Scientist: The target is an acyltransferase from Gammaproteobacteria.

Target sequence: MTAIFPDVPFLMRLRGALYTLFVPKNKCGKNFQVSSNVVIKGVEYLFVGNDVYIGPNCVILLRNSLVLQDEVMIAPNCVIADGNHGLSGGSYRYAKGNNGPIFIGKGSWIAANCVILHTTKIGESTVIGAGSVISGDFKSNSIYVSHKPKKL

Starting minibinder: SNFGIDKFSPAQVSMFIDEAFKMAQEVKDDGDDPFPEEKMKKVYSLLEEVVENKPQFKDEIESRLKAFLSQ

The two are predicted to dock like this:
């Protein structure tokens, strides 16, 4: 049943509610909507405001903190990762790396196919354009775009 | 919990059961999860709430739970 009609409003709110079972009550607002094929690891590090939407096929990997304020919209195929791997003996596989908080301000829109890395702060009412790979600070009330394709 | 299961249609109950077992599988498959038993207890409590409000689904839930726990 759910594989045929994966993203009707009832199912998206249901998935959101199921994820909030694992989050302390004071860290989750109302009407959290989660589309199909979303993976959230480290859900105990998640803070969700009201009316937050996560689009399909997003992967969220948390070891520190992710704050999604009210009305934040994450478009499809985004990756949010608040940590990485270090190097030990020439290998990254098991080595501990850095982690740092990710904050996305009220009303902001992360467009499709974005990668949001550790230690990122996005202000309110801000757009991160499709295909962006970002870390660091992004001002409120702004629109950031990715590079246009090169004509050959 | 406050899902309002008593008000679900049969189709909505079926969808709820499906999503609950998908969530349980995610917990089981995540080898890095620090609190898998705590999360599983919450899933079990939800399934018990479904059986309490919608007893016609009891046999399905018990069968699926038995299969899930045996893998």
């Amino acid at each position: 049943m759910t594989a045929i009609f994966p993203d009707v409003p009832f199912l998206m709110r249901l998935r959101g509610a199921l994820y909030t079972l694992f989050v302390p009550k004071n860290k989750c607002g109302k009407n959290f909507q989660v589309s199909s094929n979303v993976v959230i690891k480290g859900v105990e590090y998640l803070f969700v405001g009201n009316d937050v939407y996560i689009g399909p096929n997003c992967v969220i990997l948390l070891r520190n903190s992710l704050v999604l304020q009210d009305e934040v919209m994450i478009a499809p195929n985004c990756v949010i990762a608040d940590g990485n791997h270090g190097l030990s003996g020439g290998s990254y596989r098991y080595a501990k790396g850095n982690n740092g908080p990710i904050f996305i301000g009220k009303g902001s829109w992360i467009a499709a196919n974005c990668v949001i890395l550790h230690t990122t702060k996005i202000g309110e009412s801000t757009v991160i354009g499709a295909g962006s790979v970002i870390s660091g600070d992004f001002k409120s009330n702004s629109i950031y775009v990715s590079h246009k394709p090169k004509k050959l | 919990s406050n899902f309002g299961i008593d008000k679900f249609s049969p189709a909505q109950v079926s969808m709820f059961i499906d999503e609950a077992f998908k969530m349980a599988q995610e917990v089981k498959d995540d080898g890095d999860d620090p609190f898998p038993e705590e999360k599983m207890k919450k899933v079990y409590s939800l399934l018990e709430e479904v059986v309490e409000n919608k007893p016609q689904f009891k046999d399905e839930i018990e069968s699926r739970l038995k299969a899930f726990l045996s893998q």

Colleague: Every structure and change in binding here is a prediction, not a measurement.

Scientist: Does K22S, in the binder's first helix, help or hurt?

Colleague: It hurts predicted binding. Neither lysine nor serine keeps a steady hold on the target, but binder M15 loses its contact with target T2. Serine favors a helix less than lysine does, so the effect may be indirect. The starting sequence remains the working design.

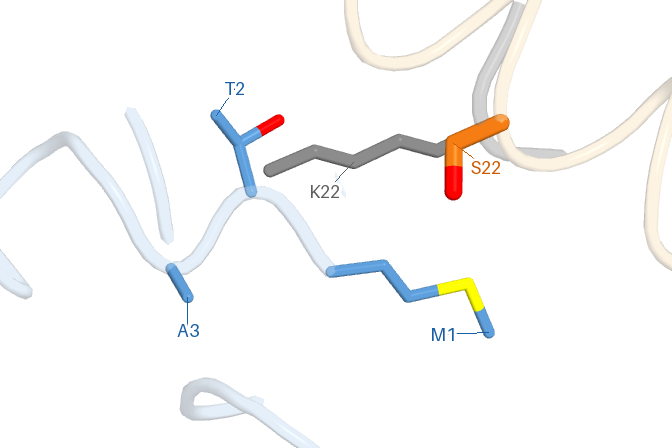
K22S near target M1, T2 and A3, with the old side chain in gray, the new one in orange and target residues in blue. These views use one predicted model apiece and draw its polar contacts as dashes; the description keeps to bonds found in a majority of the models.

Scientist: Does K22M give better affinity than the working design has?

Colleague: No, predicted affinity is poorer. Methionine also finds no lasting partner, while binder M15 loses target L11 and binder E19 loses target L14. Since methionine suits helices, helix preference cannot explain both replacements. Both remove a positive charge, which may be what matters, and K22 stays.

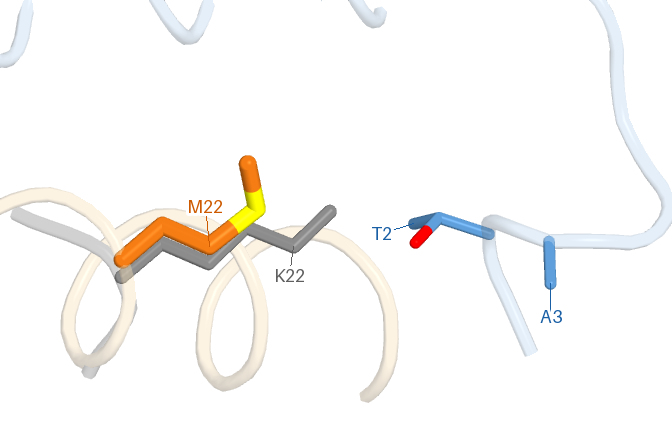
K22M near target T2 and A3.

Scientist: Does K39E, in the second helix, damage binding?

Colleague: It does, and modelled binding suffers badly. The lysine lies against target F22 and forms a salt bridge with target E44. With glutamate, the binder cannot be placed reliably, so its contacts are unknown. Repulsion from E44 is a plausible cause.

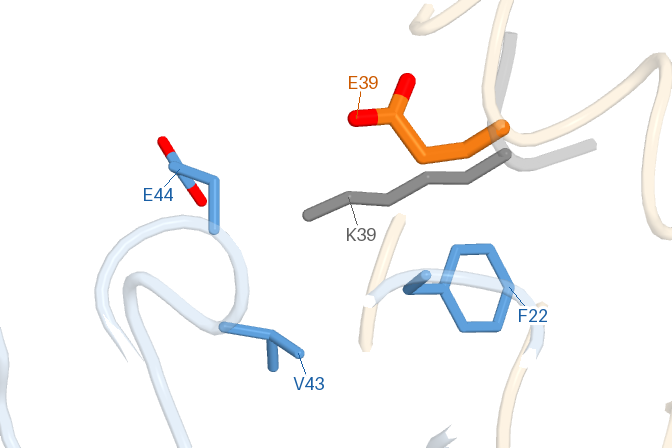
K39E with target F22, V43 and E44.

Scientist: Is F16W, in the first helix, a help or a hindrance?

Colleague: A major hindrance, by the prediction. Phenylalanine rests on target L14, whereas the tryptophan design has no trustworthy bound arrangement. Both side chains are aromatic, so I suspect the larger ring simply does not fit.

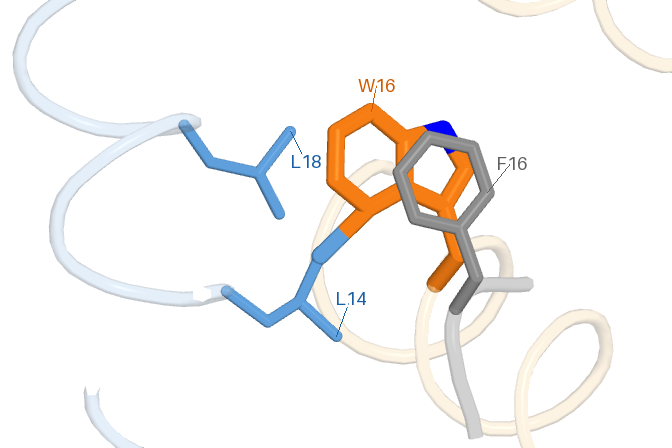
F16W with target L14 and L18.

Scientist: Would D18N, in the same helix, raise affinity?

Colleague: No, computed affinity is about equal. Aspartate only grazes target T2. Asparagine makes no steady contact, and binder M15 also loses touch with T2. The negative charge seems to matter little here, and the working design keeps D18.

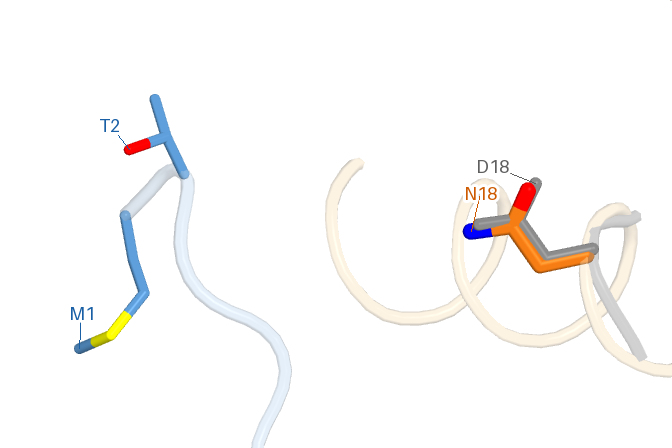
D18N near target M1 and T2.

Scientist: Is K42R, in the second helix, harmful to binding?

Colleague: It is; predicted binding suffers. The lysine hydrogen-bonds to the backbone of target L21 and leans on both L21 and F22. Arginine preserves the charge, yet leaves the binder's placement uncertain. That suggests lysine's slimmer shape or hydrogen-bond geometry counts too.

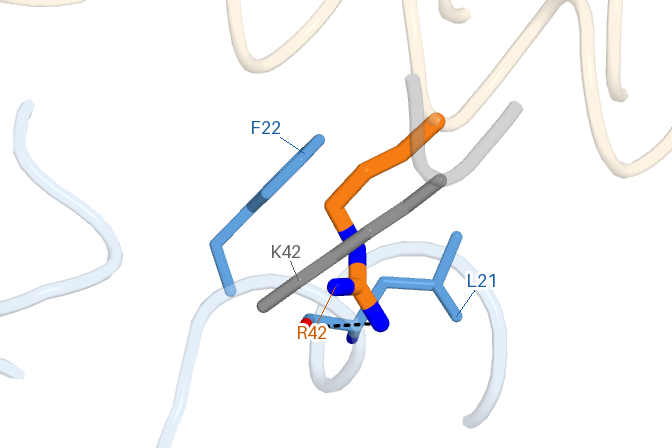
K42R with target L21 and F22.

Scientist: Does F8E, in the loop before the first helix, help or hurt?

Colleague: It hurts greatly in the model. The original ring sits against target F10, and with glutamate no convincing complex emerges. A charged carboxylate is probably a poor substitute against that nonpolar ring, since shielding it from water costs energy.

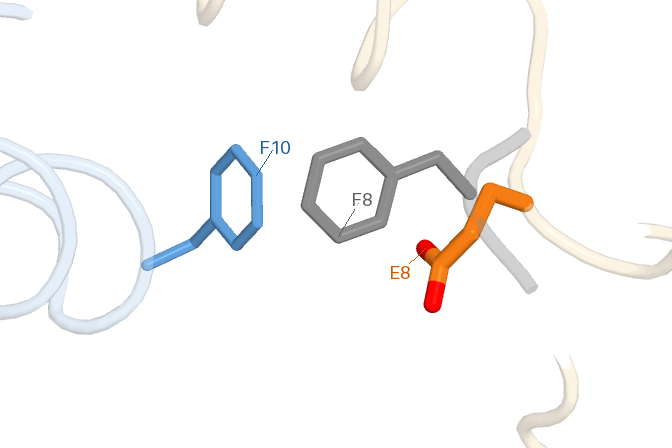
F8E, laid onto the earlier design's pose, with target F10.

Scientist: Back in the second helix, does K39F improve affinity?

Colleague: No, expected affinity is far poorer. Phenylalanine could in principle preserve lysine's contact with target F22, but it cannot form the salt bridge to target E44, and the model settles on no dependable arrangement. Together with K39E, this suggests a need for a flexible, positive side chain.

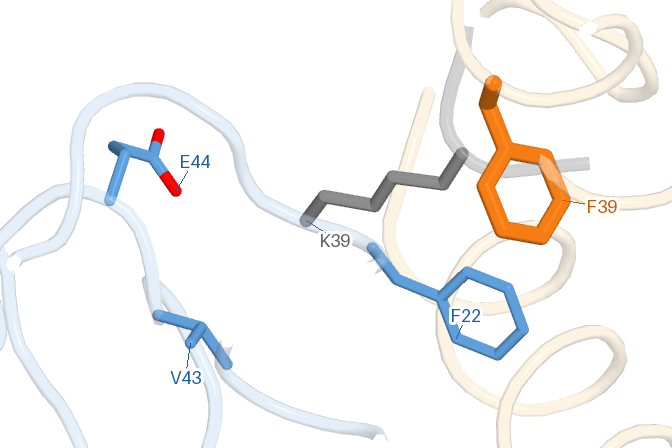
K39F with target F22, V43 and E44.

Scientist: Does binding suffer with E26K, in the first helix?

Colleague: It doesn't; predicted binding improves. Glutamate hydrogen-bonds to target Y19. Lysine keeps a bond to that tyrosine and adds one to the backbone of target V38. Its amine can donate to a backbone carbonyl, which a carboxylate cannot, and this may outweigh the contacts lost between binder F3 and target L18 and between binder M15 and target T2. E26K joins the working design.

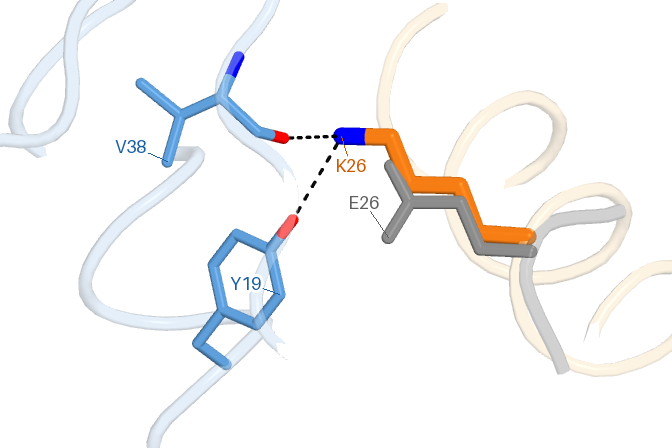
E26K with target Y19 and V38.

Scientist: Does F35W, in the loop between the first two helices, help or hurt?

Colleague: It hurts predicted binding severely. F35 has no persistent contact with the target, yet tryptophan leaves the binder without a reliable position. The contacts don't explain this, though extra bulk might distort the loop.

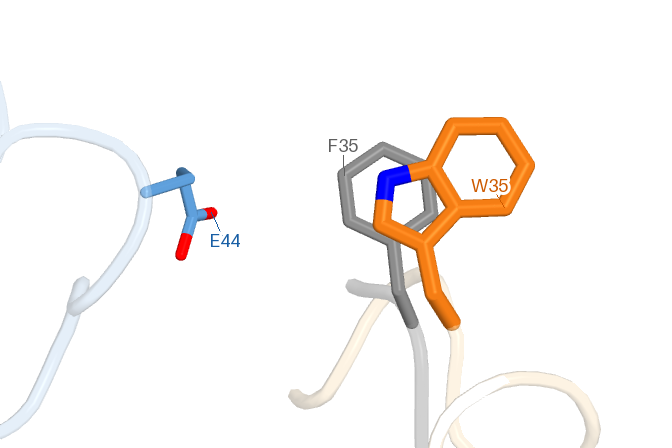
F35W near target E44.

Scientist: Does F35L give better affinity than the working design?

Colleague: No, modelled affinity is much the same. Like phenylalanine, leucine makes no steady contact with the target. The position apparently accepts a smaller hydrophobic residue more readily than a larger one. F35 is retained.

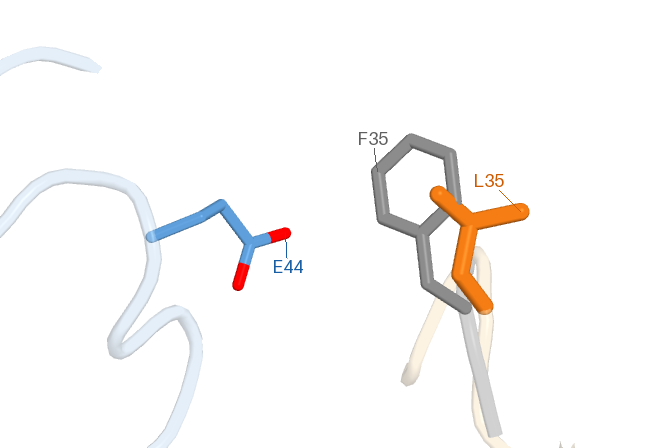
F35L near target E44.

Scientist: Does V43L, in the binder's second helix, weaken binding?

Colleague: It doesn't; computed binding improves greatly. Valine and leucine both touch target F22, so no new partner accounts for the gain. Leucine reaches farther and favors helices more, so it may fit the ring more snugly or steady the helix. The working design now carries E26K+V43L.

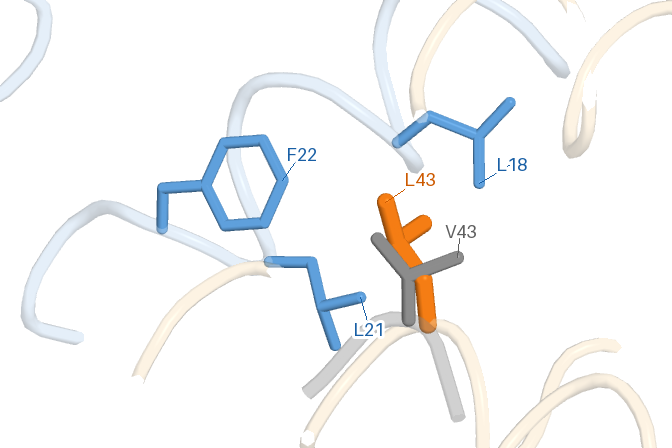
Binder V43L with target L18, L21 and F22.

Scientist: Is M23L, in the first helix, helpful or harmful?

Colleague: Very harmful, according to the prediction. Both residues contact target L18, Y19 and F22. The new design even gains a contact from binder E19 and a hydrogen bond from binder K22, both to target T2. Those changes don't explain the loss. Perhaps flexible, unbranched methionine fits this patch in a way leucine cannot, and it stays.

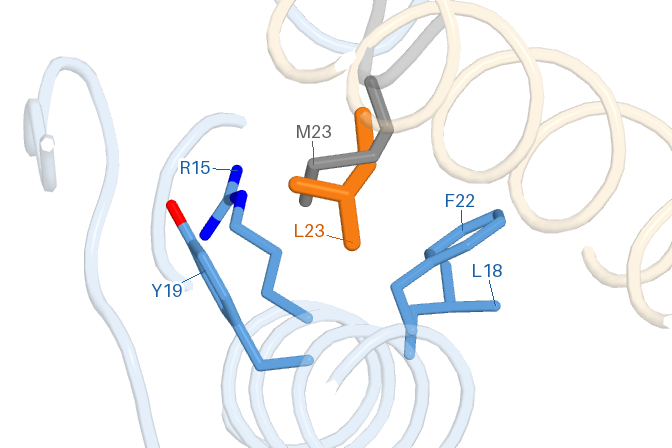
M23L with target R15, L18, Y19 and F22.

Scientist: Does N2P, in the binder's opening loop, bring higher affinity?

Colleague: No, predicted affinity is about level. Neither residue engages the target steadily, so proline's restriction of the backbone probably has little bearing on the interface. The replacement is not carried forward.

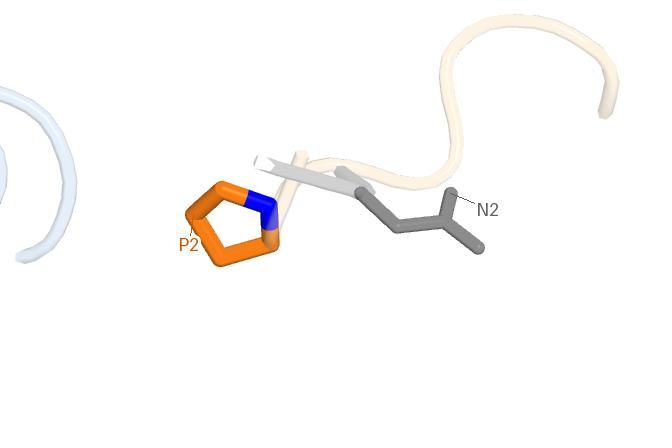
N2P, with no target residue close enough to be drawn.

Scientist: Does Q12L, in the first helix, damage binding?

Colleague: It does; expected binding drops sharply. Glutamine and leucine both lie against target F10, so the contacts offer no explanation. The polar amide may suit a partly exposed position. A nonpolar neighbor evidently doesn't guarantee that a greasier side chain will do better.

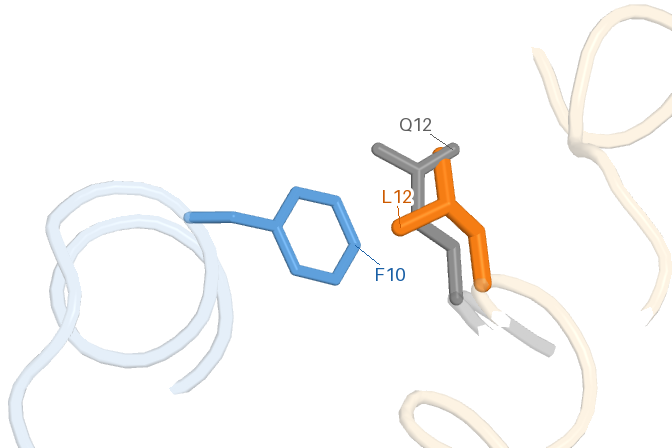
Q12L with target F10.

Scientist: Returning to the opening loop, does F8M help or hurt?

Colleague: Neither, in the model. Methionine preserves phenylalanine's contact with target F10. Set beside F8E, this suggests that the position needs hydrophobic character more than an aromatic ring. The working design keeps F8.

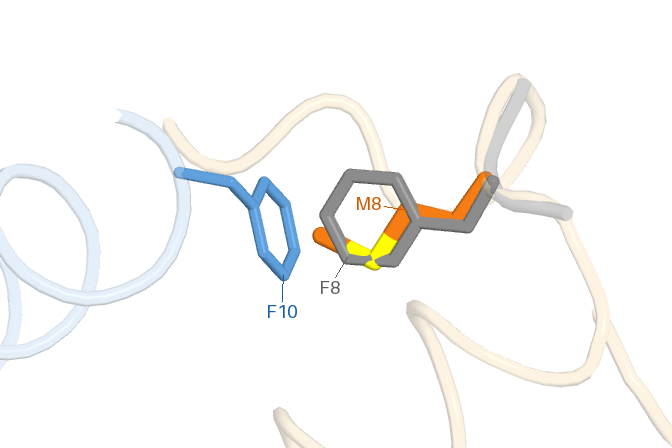
F8M with target F10.

Scientist: Does K42E, in the second helix, give better affinity?

Colleague: No, computed affinity is much poorer. In the working design, lysine touches target L21 and hydrogen-bonds to its backbone. With glutamate, how the binder sits is unclear. A carboxylate cannot donate that bond and also reverses the charge, which may explain a steeper loss than arginine causes.

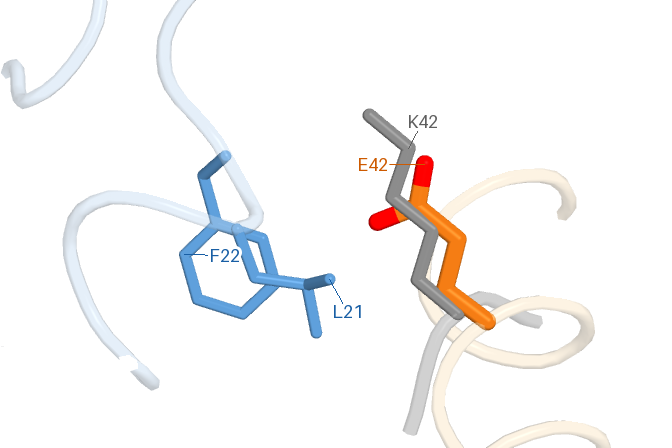
K42E, laid onto the earlier design's pose, with target L21 and F22.

Scientist: Does M15I, in the first helix, impair binding?

Colleague: It does; predicted binding declines. Isoleucine touches target T2, F10 and L11 just as methionine does, so the cause isn't evident from the contacts. Branching close to the backbone may suit the helix or this surface less well. M15 stays.

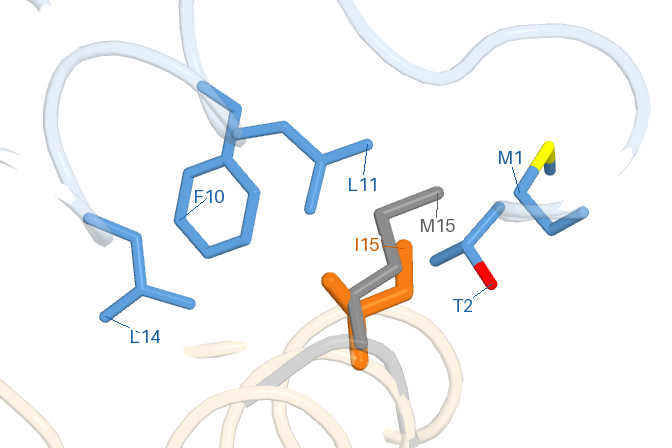
M15I with target T2, F10, L11 and L14.

Scientist: Which design comes out best overall?

Colleague: The one with E26K+V43L. It is predicted to bind far better than the start, and its interface is modelled with confidence.

Its sequence is: SNFGIDKFSPAQVSMFIDEAFKMAQKVKDDGDDPFPEEKMKKLYSLLEEVVENKPQFKDEIESRLKAFLSQ

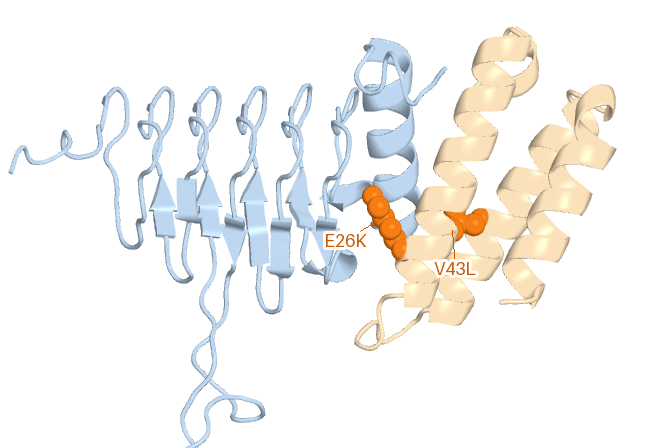
The final complex, with the target in pale blue, the binder in pale orange and the side chains changed by E26K+V43L as orange spheres.

Scientist: So what does this target want from a binder?

Colleague: The predictions favor closely fitted, mostly nonpolar side chains along the target's helical surface from F10 to F22. At one end, binder F8, Q12 and M15 meet target F10, while binder F3 and F16 meet target L14. At the other, binder M23 spans target L18, Y19 and F22, with binder V27, K39 and L43 also gathered around F22. Shape appears to matter at each binder position: leucine beats valine at 43, methionine is preferred at 15 and 23, and position 8 accepts phenylalanine or methionine.

Around that patch, the predictions favor lysines. Binder K26 hydrogen-bonds to target Y19 and the V38 backbone, and binder K42 to the target's L21 backbone. Lysine is also preferred at binder 39, although its salt bridge to target E44 is absent from the final model, and at binder 22, despite having no steady contact there. Binder E19 pairs with target R15, but no replacement tests its importance.

On the binder, the predictions argue against glutamate at 8, 39 or 42, tryptophan at 16 or 35, phenylalanine at 39 and leucine at 12. They also disfavor the seemingly conservative M23L, M15I and K42R, so preserving charge or hydrophobicity alone appears not to be enough for this surface.